The starting design is a 68-residue minibinder set against a largely helical face of the regulatory protein ArsR from Bacillota. Every structure and binding outcome here comes from computation, and none has been measured.

Target sequence: MRGDIYDRRARIAKALAHPLRLKIIDQLASDRERCVCELVEAIGCDQPVISKHLAVLRNAGVVAFRQEGTSVYYRLRTPCIKNFLECIDRVIKEDLQEIKKEMDGVFSCIDLG

Starting binder sequence: GYYEIYNLNVDGYKYSDKEAEEFGREWARDMLDEEITSVESVDKDGNRWLVFRNEDDEPIAAIMVEAQ

Predicted complex (target, then binder):
């Protein structure tokens, strides 16, 4: 894998830039290993959908796996990724608070959630 | 190089060539903003791969569809 540090950063960031991949990361953020069946149940998508997103995360180095018998268990390769999710959540919260202030200041005709 | 190499069979689900091709095309759009113009099945090191190329005929991904 070649490229400068920004190319490498961008490839990791692109691997995270999908709702289902973020859900997978959230399921693994407790520093727990989970098998594919647990991810399928928790997220509510069929296994081939989950497995292709795991392949993207695996290839980017975001998750690692081990095989035990017939089961494959996944974990975050870098557990600090949960701090990234927390940072994203803070950005979302602050943006929603700003939008709500604008709506409350004019008219409260839109419910942002 | 830095071409992406995937094994979709890690989790025990066997993808058809069509499913693997769809994955590679989606991946190229999502990750590289590129369109795939050809997909070729090749044997390499005892495995069968789908090799994905862009419009400049550059290989950008290889997806293993059969493991030895």
């Amino acid at each position: 894998m070649r490229g400068d540090i920004y190319d490498r950063r961008a490839r990791i960031a692109k691997a995270l830039a999908h709702p289902l991949r973020l859900k997978i990361i959230d399921q693994l953020a407790s520093d727990r290993e989970r098998c594919v069946c647990e991810l399928v149940e928790a997220i509510g998508c069929d296994q081939p959908v989950i497995s292709k997103h795991l392949a993207v995360l695996r290839n980017a180095g975001v998750v690692a796996f081990r095989q035990e018998g017939t089961s494959v268990y996944y974990r975050l390769r870098t557990p600090c990724i949960k701090n990234f999710l927390e940072c994203i959540d803070r950005v979302i919260k602050e943006d929603l608070q700003e939008i709500k202030k604008e709506m409350d200041g004019v008219f409260s005709c839109i419910d942002l959630g | 190089g830095y071409y992406e190499i995937y094994n979709l069979n890690v989790d025990g689900y066997k993808y058809s060539d069509k499913e693997a091709e769809e994955f590679g095309r989606e991946w190229a759009r999502d990750m590289l903003d590129e369109e795939i113009t050809s997909v070729e099945s090749v044997d390499k090191d005892g495995n069968r791969w789908l090799v994905f190329r862009n419009e400049d005929d550059e290989p950008i991904a290889a997806i293993m569809v059969e493991a030895q």

On the binder's first strand, E4 forms a salt bridge with target R11 and hydrogen-bonds to target N59, Y6 lies against target A55 and N59, and N7 makes a backbone hydrogen bond with target R58. In the following loop, V10 rests on target R58 and F65, D11 sits among target V36, Q47, S51 and Y74, and Y13 and Y15 cover target P48. The first helix sets F23 against target K52 and V56, and M31 against target K14 and A15.

## Design 1: F23Y+W27Y

F23Y+W27Y is predicted to weaken binding relative to the starting design. F23 normally lies on target K52 and V56, and W27 grazes the same valine. The mutant cannot be placed reliably, so I can only suggest that a tyrosine hydroxyl is unwelcome on this nonpolar patch.

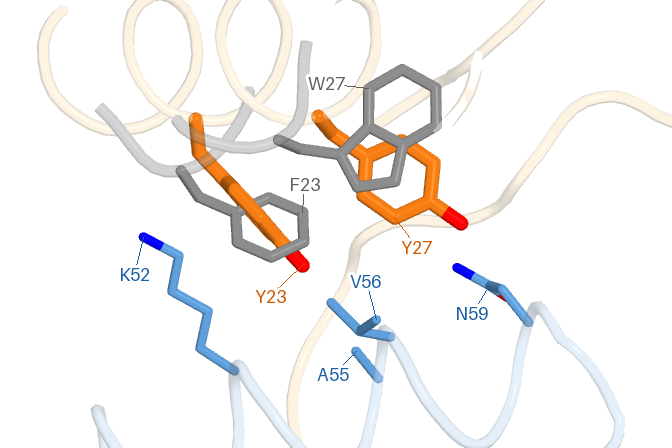
F23Y+W27Y near target K52, A55, V56 and N59, with old side chains in gray, new ones in orange and target residues in blue. The close-ups each come from a single predicted structure, whose polar contacts are dashed; only those that persist from model to model count as bonds in the text.

## Design 2: E26Q+M31Q

The E26Q+M31Q change is about neutral for predicted binding, so the starting design remains the current lead. E26 only brushes target K52, and Q26 finds no lasting partner. Q31 stays against target K14 and hydrogen-bonds to the backbone of target K14 and A15, which may offset the loss of methionine's packing on that alanine.

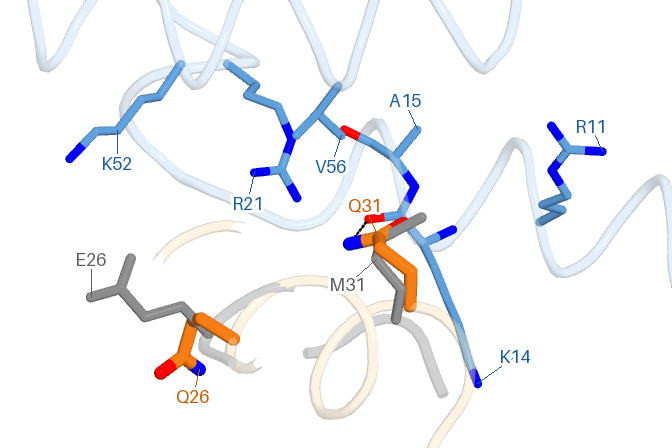
E26Q+M31Q with target R11, K14, A15, K52 and V56.

## Design 3: V10D+E26Y

The V10D+E26Y mutant is expected to bind less avidly than the current lead. V10 rests on target R58 and F65, while E26 is peripheral. No convincing pose emerges, and a carboxylate beside a phenyl ring may be costly despite the nearby arginine, though the new tyrosine could also contribute.

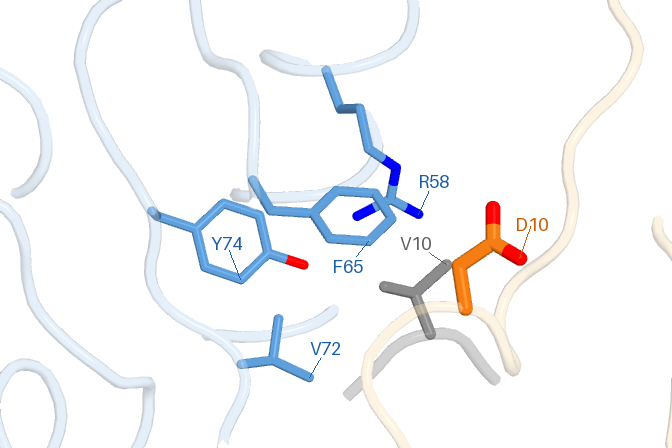
V10D beside target R58, F65, V72 and Y74.

## Design 4: Y15M+D33Y

Modelled binding after Y15M+D33Y is worse than that of the current lead. Y15 covers target P48 and hydrogen-bonds to the backbone of target P48 and K52, whereas D33 hardly reaches target K14. Methionine has neither ring nor hydroxyl, a plausible cost, but the mutant's placement is too uncertain to check.

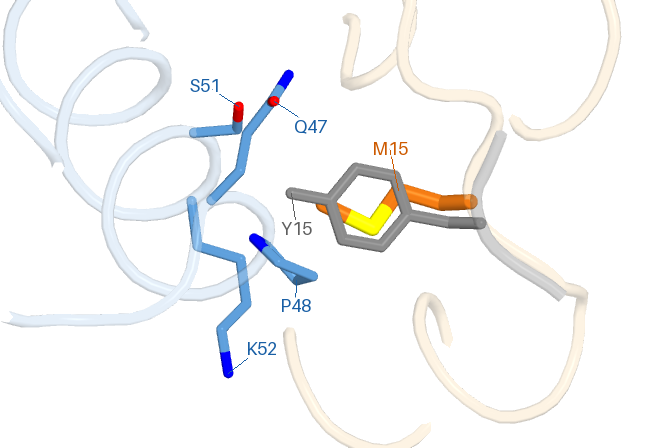
Y15M beside target Q47, P48, S51 and K52.

## Design 5: Y2F+D11K

For Y2F+D11K, computed affinity declines from the current lead. Y2 only skims target R2 and R11, but D11 hydrogen-bonds to target S51 and Y74 and has a backbone hydrogen bond with target Q47. Lysine is longer and its charged amine cannot accept hydrogen bonds, which may explain why no dependable pose is found.

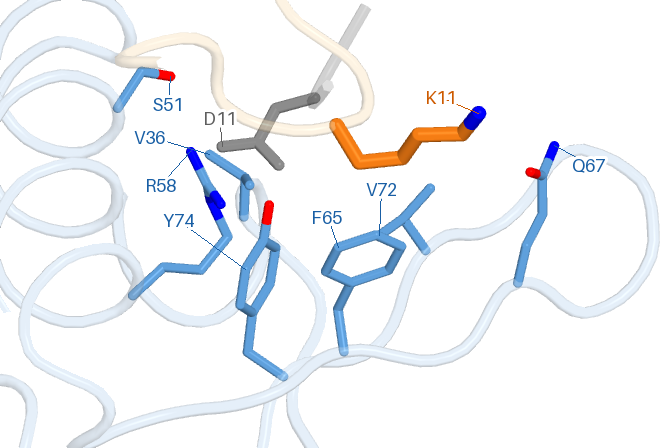
D11K among target V36, S51, R58 and Y74.

## Design 6: Y13K+M31I

The Y13K+M31I variant's predicted affinity sinks below the current lead. It removes a ring from target P48 and puts a branched side chain where flexible methionine meets target K14 and A15. Either could spoil the fit, and the new contacts cannot be assigned with confidence.

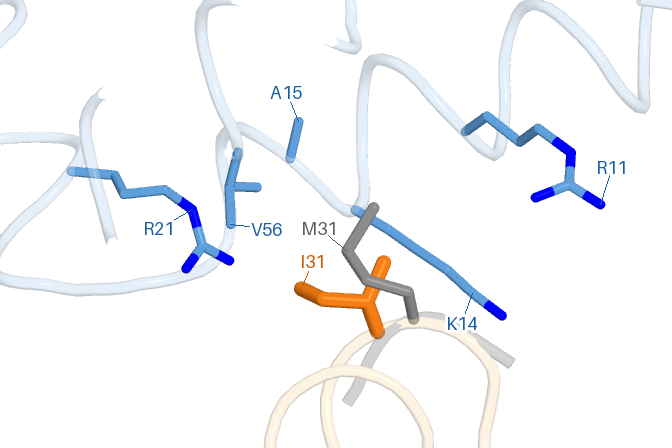
M31I laid onto the earlier design's pose, near target R11, K14, A15 and V56.

## Design 7: E4D+Y6I

E4D+Y6I is predicted to strengthen binding greatly, and this design becomes the current lead. D4 keeps the salt bridge to target R11 but loses the hydrogen bond to target N59, and I6 only grazes target A55 and N59. The gains lie elsewhere: I5 makes a backbone hydrogen bond with target N59, and W27 settles onto target V56 and N59. Smaller side chains may let the binder seat more closely, but I cannot credit either mutation alone.

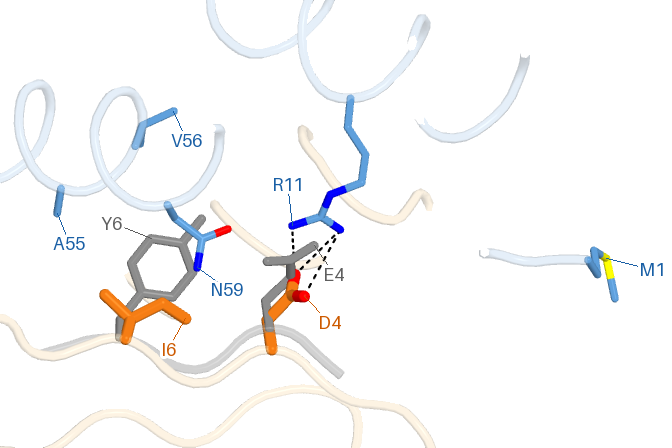
E4D+Y6I facing target R11, A55, V56 and N59.

## Design 8: I6K+D11Q

The I6K+D11Q change badly hurts predicted binding. Lysine brings a charge near target A55 and N59, and glutamine offers target S51 and Y74 a longer, neutral partner. With no trustworthy pose, my tentative reading is that polarity alone does not replace the aspartate.

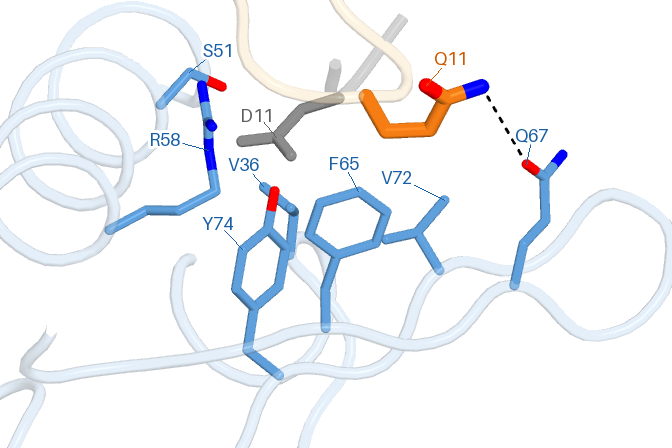
D11Q among target V36, S51, R58 and Y74.

## Design 9: V10G+M31F

The V10G+M31F mutant is expected to bind far less avidly than the current lead. F31 keeps methionine's partners and adds target R11, while N7 gains a backbone hydrogen bond with target N59, and Y13 and Y15 reach target S51. However, G10 scarcely meets target R58 and F65, D11 loses its hydrogen bonds with target Q47 and Y74, and I5 loses its bond with target N59. I suspect that glycine loosens the loop that positions D11.

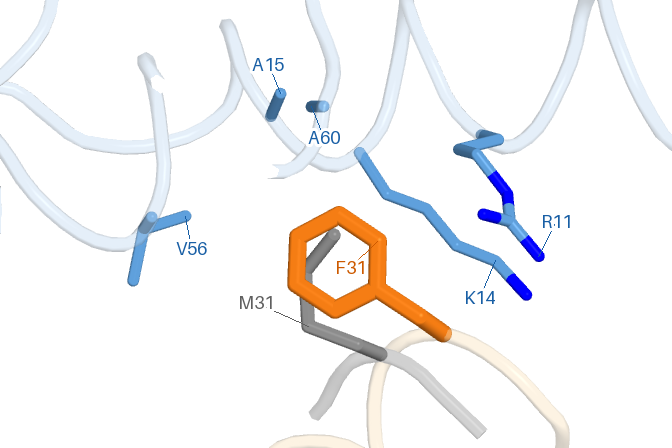
M31F beside target R11, K14, A15 and V56.

## Design 10: L8F+D11M

Modelled binding after L8F+D11M is far worse than that of the current lead. L8 makes only glancing contact with target A55, and a ring there may not fit. Methionine cannot reproduce aspartate's hydrogen bonds to target S51 and Y74, which seems the likelier problem, although the complex is too uncertain to show it.

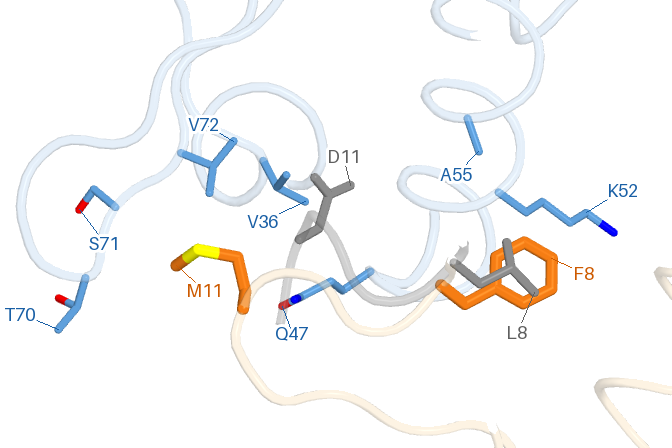
L8F+D11M with target V36, Q47, K52, A55 and V72.

## Design 11: Y15L+L32Q

For Y15L+L32Q, computed affinity falls steeply from the current lead. Q32 brushes target R11 just as leucine does. L15, though, gives up tyrosine's packing and hydrogen bonds at target P48 and K52, retaining only a light touch on the lysine. That loss probably outweighs a new contact between W27 and target A55.

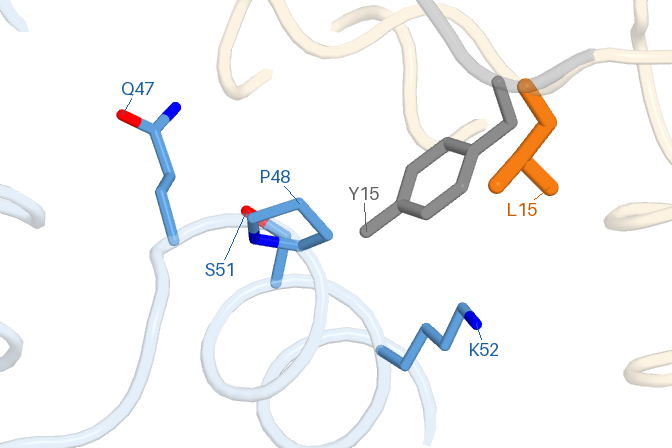
Y15L beside target Q47, P48, S51 and K52.

## Design 12: D30G+L32F

The D30G+L32F variant's predicted affinity drops below the current lead. Both positions remain at the fringe, near target K14 and R11, but M31 between them loses its packing against target V56. Glycine may destabilize the helix, or the bulkier phenylalanine may shift it.

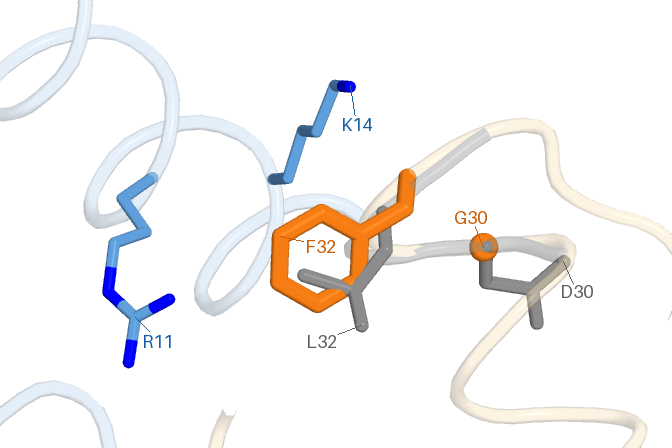
D30G+L32F near target R11 and K14.

## Design 13: Y15F+F23W

Y15F+F23W is predicted to strengthen binding, and both mutations enter the current lead. F15 gives up tyrosine's hydrogen bonds and lies against target S51 and K52. W23 retains target K52 and V56, adds target A55 and hydrogen-bonds to the lysine's backbone. Target N59 now engages D4 and I6 in place of I5 and W27, W27 also leaves target V56, and M31 reaches target R11. The gain could come from either ring or from this resettling.

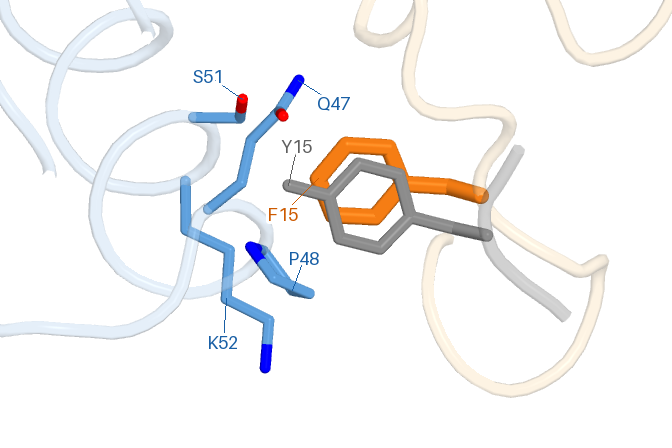
Y15F beside target Q47, P48, S51 and K52.

## Design 14: D11V+F15E

The D11V+F15E change severely hurts predicted binding. Valine's side chain cannot hydrogen-bond to target S51 and Y74, and glutamate removes the ring from target S51 and K52. No reliable pose results, so any attraction to that lysine seems insufficient to compensate.

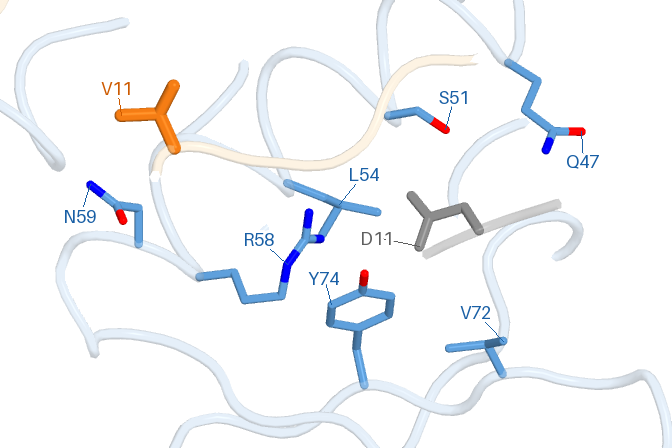
D11V laid onto the earlier design's pose, near target Q47, S51, L54 and Y74.

## Design 15: D4E+F15Y

The D4E+F15Y mutant is expected to bind less avidly than the current lead. Both mutations restore starting residues. E4 makes the same bonds to target R11 and N59 as D4, and Y15 regains its hydrogen bonds to the backbone of target P48 and K52. The contacts do not explain the decline, a reminder that extra hydrogen bonds need not improve a design.

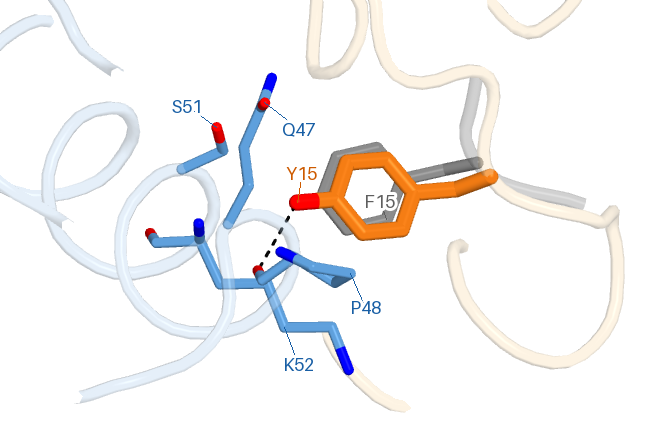
F15Y beside target Q47, P48, S51 and K52.

## Design 16: D11P+W23Y

Modelled binding after D11P+W23Y is much worse than that of the current lead. Proline removes the carboxylate facing target S51 and Y74 and constrains the loop, while tyrosine again brings a hydroxyl toward target V56. The binder cannot be positioned with confidence, and both mutations may contribute.

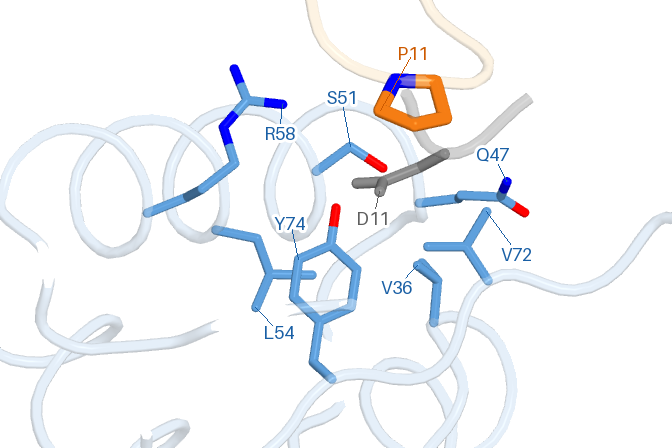
D11P among target V36, Q47, S51 and Y74.

## Design 17: I5K+W23F

For I5K+W23F, computed affinity improves over the current lead, and both mutations are kept. K5, like isoleucine, only grazes target N59. F23 holds target K52 and V56 but gives up tryptophan's hydrogen bond and its contact with target A55, while F15 gains packing on target P48. The smaller ring may let F15 settle, though lysine could help in ways the contacts do not show.

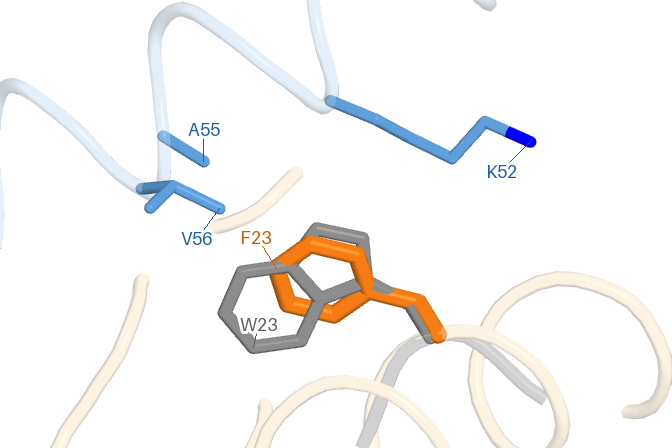
W23F against target K52, A55 and V56.

## The resulting binder

Design 17 is the best overall, with a confidently modelled interface and predicted binding far better than at the start. It carries E4D+I5K+Y6I+Y15F, with position 23 back at phenylalanine.

Final binder sequence: GYYDKINLNVDGYKFSDKEAEEFGREWARDMLDEEITSVESVDKDGNRWLVFRNEDDEPIAAIMVEAQ

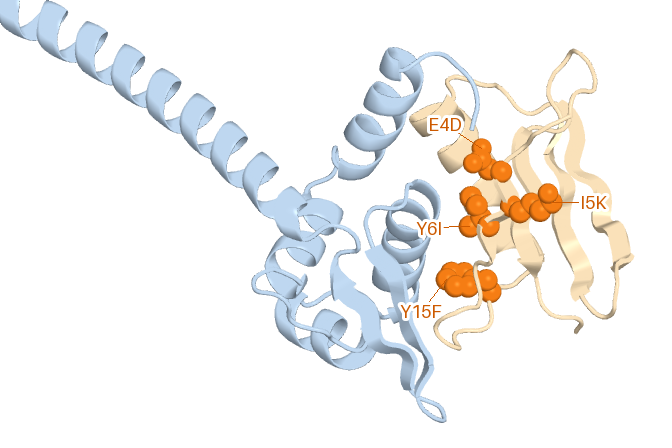
The whole final complex, with the target in pale blue, the binder in pale orange and side chains that differ from the start as orange spheres.

## What this target wants

The mutations come in pairs, so each single-position preference is an inference. In the binder's loop, the predictions favor aspartate at 11, hydrogen-bonded to target S51 and Y74, beside a compact hydrophobe such as V10 on target R58 and F65. They also favor aromatic rings at 13 and 15, with Y13 on target P48 and preferably F15 across target P48, S51 and K52.

On the strand, they favor a short acid at 4 for target R11 and N59, together with isoleucine at 6, while N7 keeps its backbone bond with target R58 and position 5 accepts lysine. On the helix, phenylalanine or tryptophan at 23 suits target K52 and V56, and a flexible methionine or glutamine at 31 suits target K14 and A15. At the rim of the final interface, Y2 meets target M1 and R2, L32 rests on target R11, and D33 forms a salt bridge with target K14.

The predictions argue most consistently against replacing D11, since every design that does so fares worse. They also disfavor glycine or aspartate at 10, loss of the ring at 15 and tyrosine at 23, and, on thinner evidence, glycine in the helix at 30.